# Recognition of CutC by a helical minibinder

The target was the copper homeostasis protein CutC from Ligilactobacillus, or possibly one domain of it. The site lay mostly on loops and strands, combining the chain's N-terminus with exposed backbone and several acidic side chains.

Target sequence: MIFKDTRVNSLSELVNVIKQGTHRVTLKNHEATVSKGFMAEAIKYAHEHDVSVNVVINIPTETSYQYSDIEIKALEADIFEAQALGADSIEFLALNEDGSFDVETADQFLAACGGMEGTINLSNIQFTNDQLEKIAEWVEKKQISRVYTDNDSTDELIKLKEVLPNIVPATISLEAAEKLEFKQIQL

Starting binder, 68 residues: MDKLTDEEYEELIEQIRSLVREAPSREQLSRLAELAEKVAGKVDPSKLYYAFERAKREHRKELRRKRR

The two are predicted to dock like this:
Amino acid sequence: MIFKDTRVNSLSELVNVIKQGTHRVTLKNHEATVSKGFMAEAIKYAHEHDVSVNVVINIPTETSYQYSDIEIKALEADIFEAQALGADSIEFLALNEDGSFDVETADQFLAACGGMEGTINLSNIQFTNDQLEKIAEWVEKKQISRVYTDNDSTDELIKLKEVLPNIVPATISLEAAEKLEFKQIQL
Amino acid sequence: MDKLTDEEYEELIEQIRSLVREAPSREQLSRLAELAEKVAGKVDPSKLYYAFERAKREHRKELRRKRR
């Protein structure tokens, strides 16, 4: 049996997927952080059903995940709100201007988590092998719980799993994830 | 359904709690899957996944109380 994480953009979808047997919900408003009210009610309902809540922390920008200082402060405040409301984890990514992983900003976001788990989402970004090795080192050092990927290539997913054992596929079927022996899937 | 006794089920839940307290976060689900395989056919694995998530929240609340 595979652990199911389900992305939701509305409270009605959240209720539906919990009734259908999801084990985690990932809250997003398209690609952005959900509102405080949405977050509060989602966490309350999910926890009543023993479902964990992962919150996407993002401001859509022209260049994905490359944030100004003002945007970093806003996202840090969103993380503090998620913690205060009782979220179980956050999901983020931060990139330097050259497209490399922004360790400094990522560390800042993790520091704001308190007791929440940190997760990162590598979707929609092409990393070199050297960049992936640096991400893997950071993931190990910081004990990151999950790394999401939109990679749908069997061969590439096998290679990713070797470098990032906690990788979670988000764009393959449940059947494919089971055949590849993933323990989690994001739907 | 081959069922666990209440005592066997409570032991399983305590193993899940110990897993949450002691295992590295990124290894926890793999270890839970191994536990679920050992009791396959006796317990619905989703019940173990829900118990795991509940144990994680209880552990976080426990850590917050200790810091007060």

The binder met this surface with its second and third helices. All structures and changes in binding described here came from computation, not experiment. Each candidate carried swaps in the binder and was compared with the working design, the best up to that point.

## 1. p.Pro24Gly and p.Arg57Glu

Binder Pro24, in a loop, grazed target Gln143. Arg57, on the third helix, lay against target His47 and Asp88 and formed a salt bridge with Asp50.

The candidate was predicted to bind much more loosely and was dropped. The binder shifted, losing hydrogen bonds to target Glu117, Ser145 and His23, and Glu57 sat near Asp88. Repulsion between these acids was a likely cause, although the flexible glycine may have contributed.

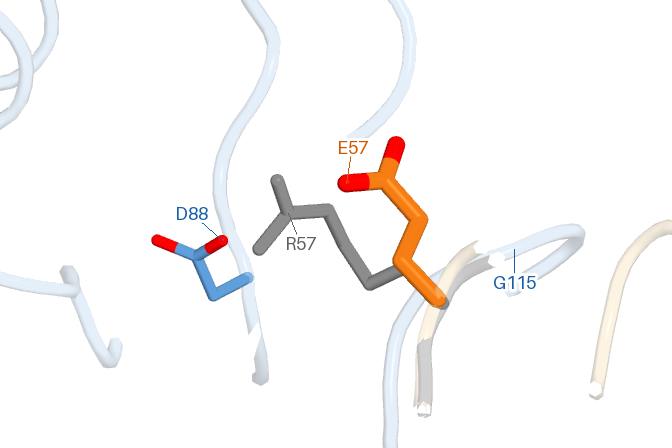
The p.Arg57Glu swap near target Asp88 and Gly115, with the old binder laid onto the new pose (old side chain gray, new orange, target blue). Dashes in these pictures mark polar contacts in a single prediction; the discussion ignores those that don't recur across predictions.

## 2. p.Arg26Asn and p.Tyr49Phe

Binder Arg26, on the second helix, paired with target Glu140 and touched Asn166. Tyr49, on the third, rested against target Met1, Ile2, Phe3 and His23 and hydrogen-bonded to the Met1 backbone.

With these swaps, the binder ended up binding worse in the prediction, and neither was kept. Asn26 touched target Pro165, while Phe49 left Met1 and Ile2 as the pose moved. Giving up two polar anchors together may have let the binder slide.

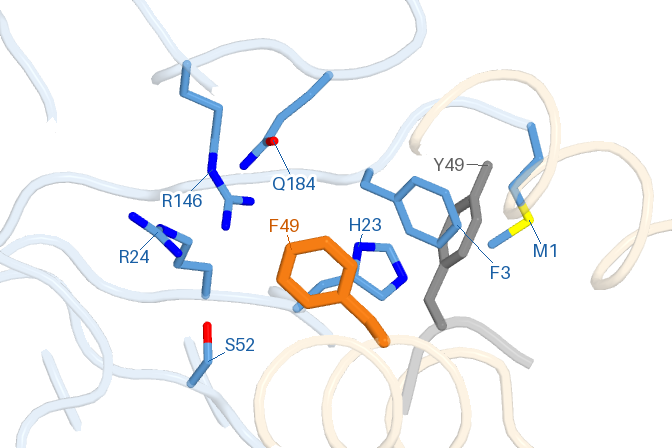
The p.Tyr49Phe swap with target Met1, Phe3, His23 and Arg24.

## 3. p.Lys56Arg and p.Arg57Asp

Binder Lys56 formed a salt bridge with target Glu117, close to the positive Arg24 and Arg146. Its neighbor Arg57 paired with target Asp50.

Adding these swaps was expected to make binding far weaker, so they were discarded. No reliable pose emerged from which to read contacts. An acid at position 57 again came under suspicion, but the bulkier Arg56 could not be excluded.

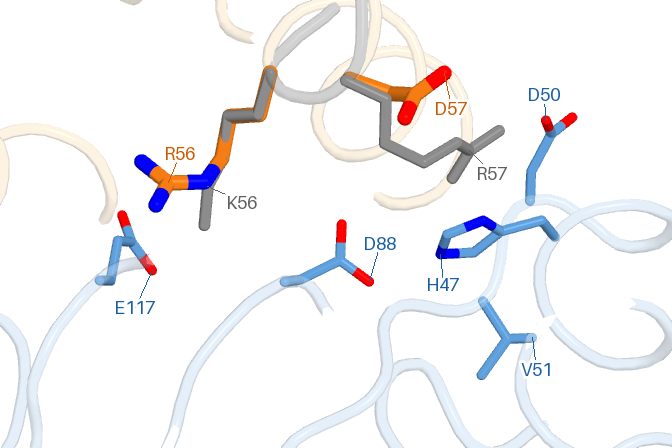
The p.Lys56Arg and p.Arg57Asp variant laid onto the earlier pose, near target Asp50, Asp88 and Glu117.

## 4. p.Ser46Asp and p.Arg54Glu

On the third helix, binder Ser46 hydrogen-bonded to target His23, and Arg54 made a salt bridge with target Asp50.

The pair was modelled as binding more loosely and was set aside. Asp46 preserved the bond to His23, whereas Glu54 placed a negative charge beside Asp50. Turning attraction into repulsion was the likelier source of the loss.

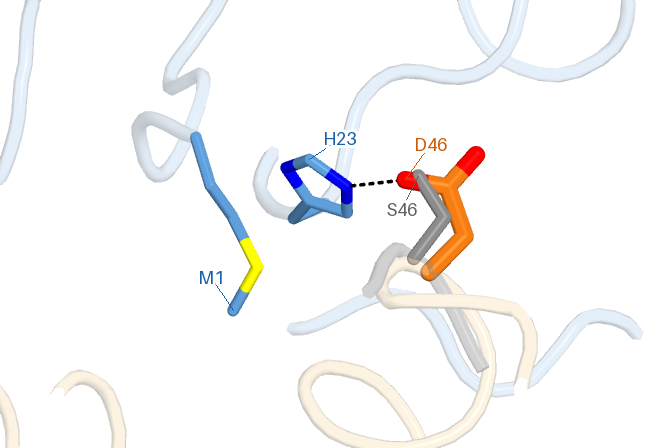
The p.Ser46Asp swap with target Met1 and His23.

## 5. p.Ala33Tyr

Binder Ala33, on the second helix, only brushed target Lys183.

With tyrosine there, predicted binding ended up about as before, and alanine stayed. Tyr33 lay against Lys183 and hydrogen-bonded to its backbone. However, binder Leu29 lost contact with that lysine and Ser25 lost its bond to target Ser145, perhaps cancelling the gain.

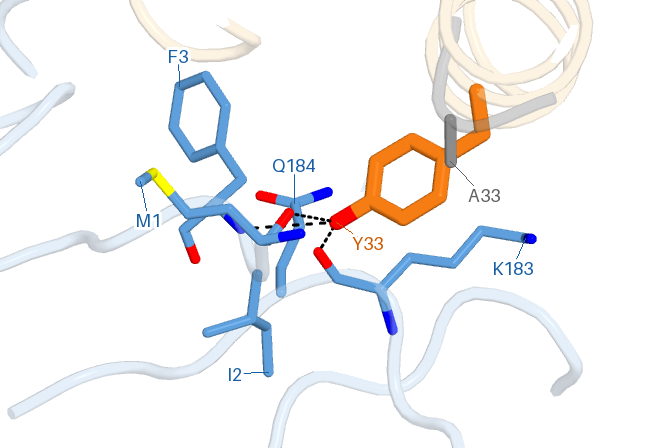
The p.Ala33Tyr swap near target Met1, Phe3, Lys183 and Gln184.

## 6. p.Ala33His and p.Tyr49Phe

Binder Ala33 scarcely reached target Lys183, while Tyr49 covered the target's N-terminal residues and bonded to the Met1 backbone.

Adding this pair made computed binding tighter, and it became the working design. His33 touched Lys183 and hydrogen-bonded to the backbones of both Met1 and Lys183. Phe49 retained the tyrosine's packing. Histidine may have taken over the bond to Met1, making the hydroxyl dispensable here, unlike in candidate 2, though neither swap was tested alone.

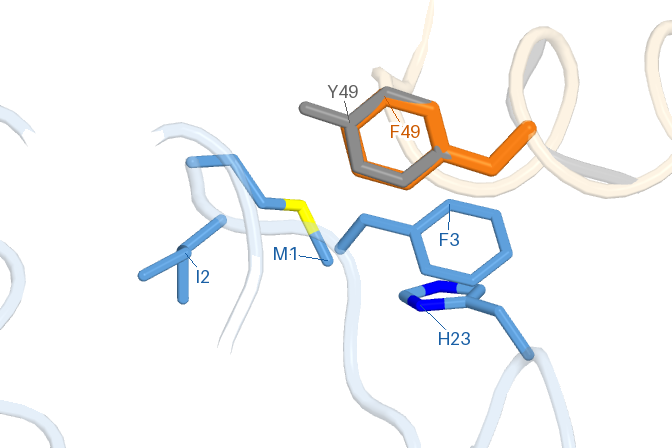
The p.Tyr49Phe swap with target Met1, Ile2, Phe3 and His23.

## 7. p.Tyr50His and p.Arg60Lys

Binder Tyr50 hydrogen-bonded to the backbones of target Gly21 and Thr22 and lay against His23 and Asp50. Arg60, farther along the third helix, paired with target Asp88 and touched Gly115.

This candidate was predicted to bind much like the working design and was not adopted. His50 stayed against His23 and bonded to the Asp50 backbone. Lys60 gave up the salt bridge but reached the backbone of target Ala87. The new hydrogen bonds plausibly offset the losses.

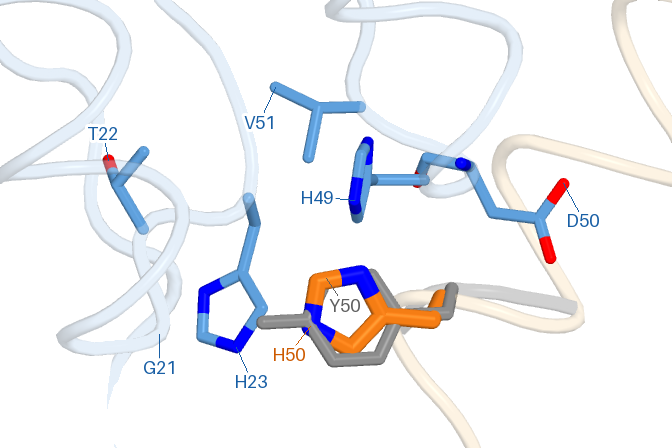
The p.Tyr50His swap with target Gly21, Thr22, His23 and Asp50.

## 8. p.Arg26Asn and p.Ser46Asp

Binder Arg26 now touched target Gln143 while still pairing with Glu140, and Ser46 bonded to target His23.

With both swaps, the modelled binder ended up binding better, and both were carried forward. Asn26 rested on Gln143 and bonded through its backbone to target Asn166. Binder Ser25 gained a bond to the Gln143 backbone, and Asp46 held His23, although His33 lost its bond to Lys183. A shorter residue 26 may have let the helix settle, but the credit could not be divided. Each swap had earlier been part of a losing pair, so context evidently mattered.

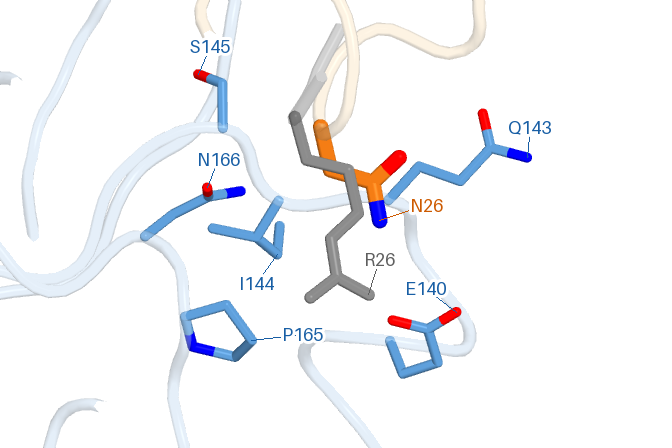
The p.Arg26Asn swap near target Glu140, Gln143 and Asn166.

## 9. p.Arg60Ser and p.Arg64Tyr

Binder Arg60 lay across target Asp88 and Gly115, forming a salt bridge with the former. Arg64, near the end of the third helix, skimmed target Gln83.

Adding these swaps weakened predicted binding, and both were rejected. Ser60 hardly reached the target, Tyr64 leaned on target Gly114, and the pose shifted, detaching Asn26 from its partners. Serine was probably too short to replace arginine or lysine, though the tyrosine might also have displaced the helix.

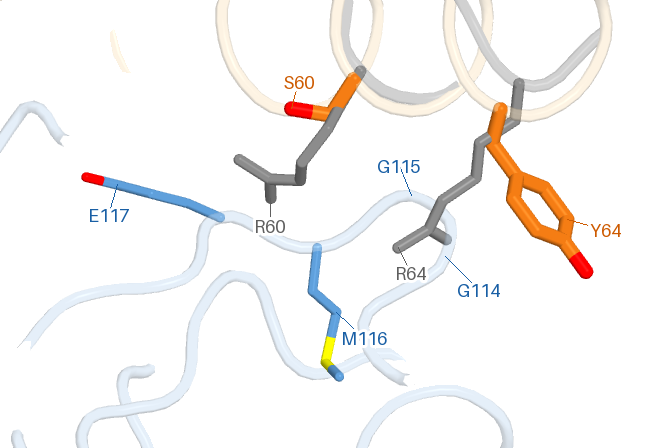
The p.Arg60Ser and p.Arg64Tyr swaps near target Gly114 to Glu117, with the old binder laid onto the new pose.

## 10. p.Glu53Asn

Binder Glu53, midway along the third helix, touched target Phe3 and Ser52 and hydrogen-bonded to the serine.

This candidate was computed to bind more tightly and became the working design. Asn53 kept the packing and bonded instead to the backbones of target His23 and Asp50. Binder Lys56 also no longer sat close to target Arg146. An amide can donate hydrogen bonds as well as accept them, which probably suited exposed backbone better than a carboxylate did.

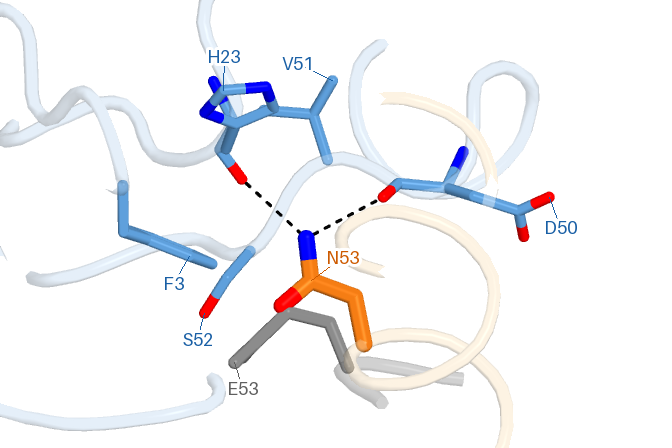
The p.Glu53Asn swap with target Phe3, His23, Asp50 and Ser52.

## 11. p.Phe49His and p.Arg57Asn

Binder Phe49 covered target Met1, Ile2, Phe3 and His23. Arg57 touched target His47 and paired with Asp50.

After these swaps, expected binding ended up essentially unchanged, and neither was retained. His49 packed against the same residues, suggesting that a flat ring was what mattered. Asn57 lost the salt bridge and made only faint contact. The earlier losses involving position 57 therefore seemed to reflect added negative charge more than missing arginine.

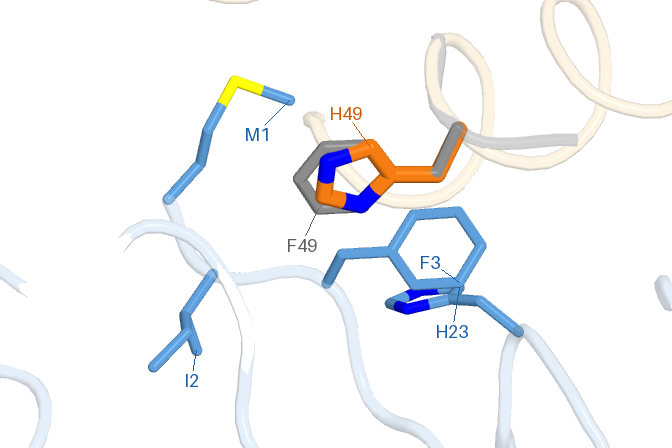
The p.Phe49His swap with target Met1, Ile2, Phe3 and His23.

## 12. p.Leu29Tyr and p.Arg57Lys

Binder Leu29, on the second helix, nestled against target Phe3 and Gln184, while Arg57 bridged to target Asp50.

Adding this pair made no clear difference to predicted binding, so the working design stood. Tyr29 kept the packing and hydrogen-bonded to target Arg24, and binder Glu37 paired with target Lys183. Lys57 touched target His47 without a salt bridge. Gains and losses may have balanced, or each may have been minor.

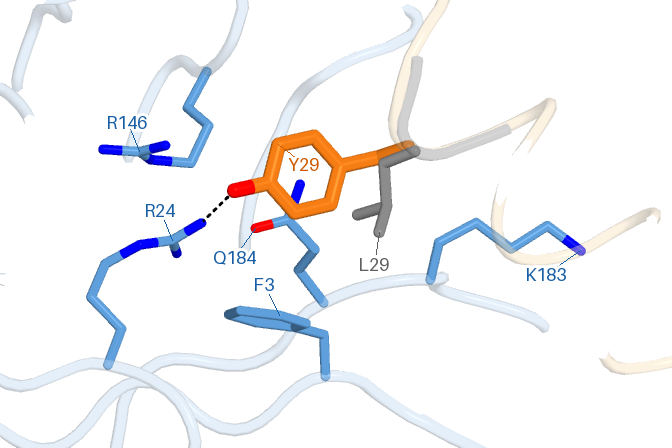
The p.Leu29Tyr swap with target Phe3, Arg24 and Gln184.

## 13. p.Glu27Lys and p.Gln28Thr

Binder Glu27 and Gln28, on the second helix, had no lasting contact with the target.

The candidate was modelled as binding just like the working design and was passed over. Neither new residue engaged the target, which likely explained the indifference. Binder His33 lost its bond to target Met1 without evident cost.

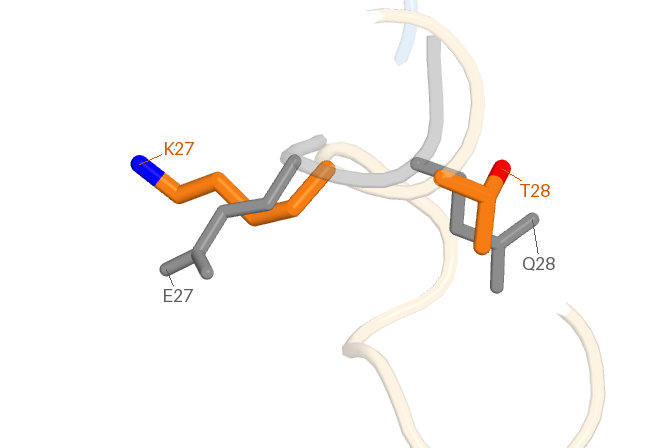
The p.Glu27Lys and p.Gln28Thr swaps, with no target residue close enough to be drawn.

## 14. p.Ser25Pro and p.Glu37Ala

Binder Ser25, at the start of the second helix, bonded to the backbone of target Gln143. Glu37 had no regular partner.

With these swaps, computed binding ended up about as before, and neither was kept. Pro25 merely grazed target Glu117, Gln143 and Ser145, and Ala37 stayed clear. The serine's bond apparently contributed little, or proline compensated by fitting well at a helix start.

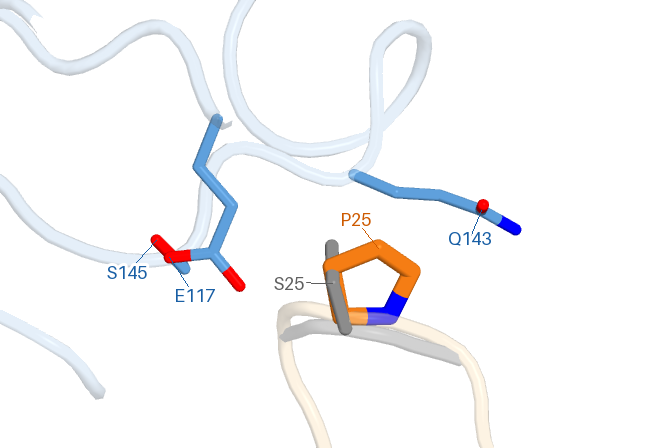
The p.Ser25Pro swap near target Glu117, Gln143 and Ser145.

## 15. p.Arg64Leu

Binder Arg64 made only glancing contact with target Gln83.

Adding leucine left predicted binding about the same, and arginine remained. Leu64 was equally peripheral, suggesting that this position's charge mattered little.

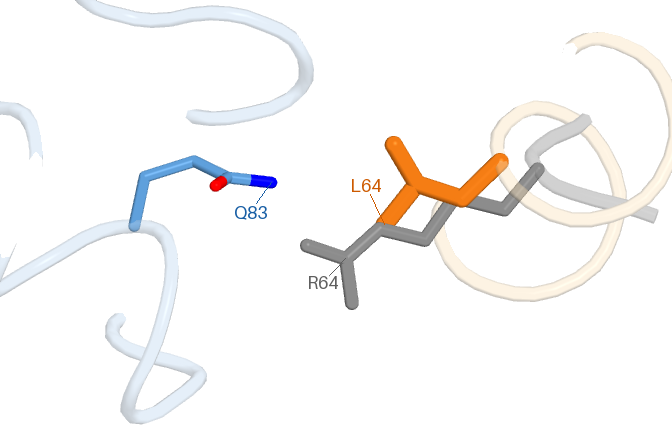
The p.Arg64Leu swap beside target Gln83.

## The resulting design

The best design was candidate 10, carrying p.Arg26Asn, p.Ala33His, p.Ser46Asp, p.Tyr49Phe and p.Glu53Asn. It was predicted to bind far better than the starting binder, with a confidently modelled interface.

Final sequence: MDKLTDEEYEELIEQIRSLVREAPSNEQLSRLHELAEKVAGKVDPDKLFYAFNRAKREHRKELRRKRR

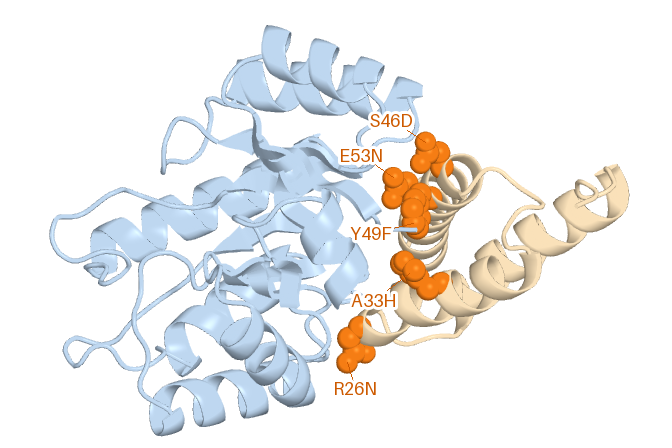
The final complex, with the target pale blue, the binder pale orange and side chains that differ from the start as orange spheres.

## What the target wanted from a binder

The predictions favored a packed center around target Met1, Phe3 and His23, with a ring at binder position 49 and leucine or tyrosine at 29. Around it they favored hydrogen bonds to the target's backbone, from Asn53, from tyrosine or histidine at 50, and from His33, which came paired with Phe49. Asn53 was the only gain traced to a single swap. Asn26 near target Gln143 and Asp46 at target His23 were favored together.

Facing target Asp50, Asp88 and Glu117, the predictions supported keeping Arg54, Lys56 and a long basic residue at 60, while 57 accepted arginine, lysine or asparagine. Positions 25, 27, 28, 37 and 64 tolerated some change without benefit. The choices to avoid, each inferred from paired swaps, were acids at 54 or 57 and a short side chain at 60.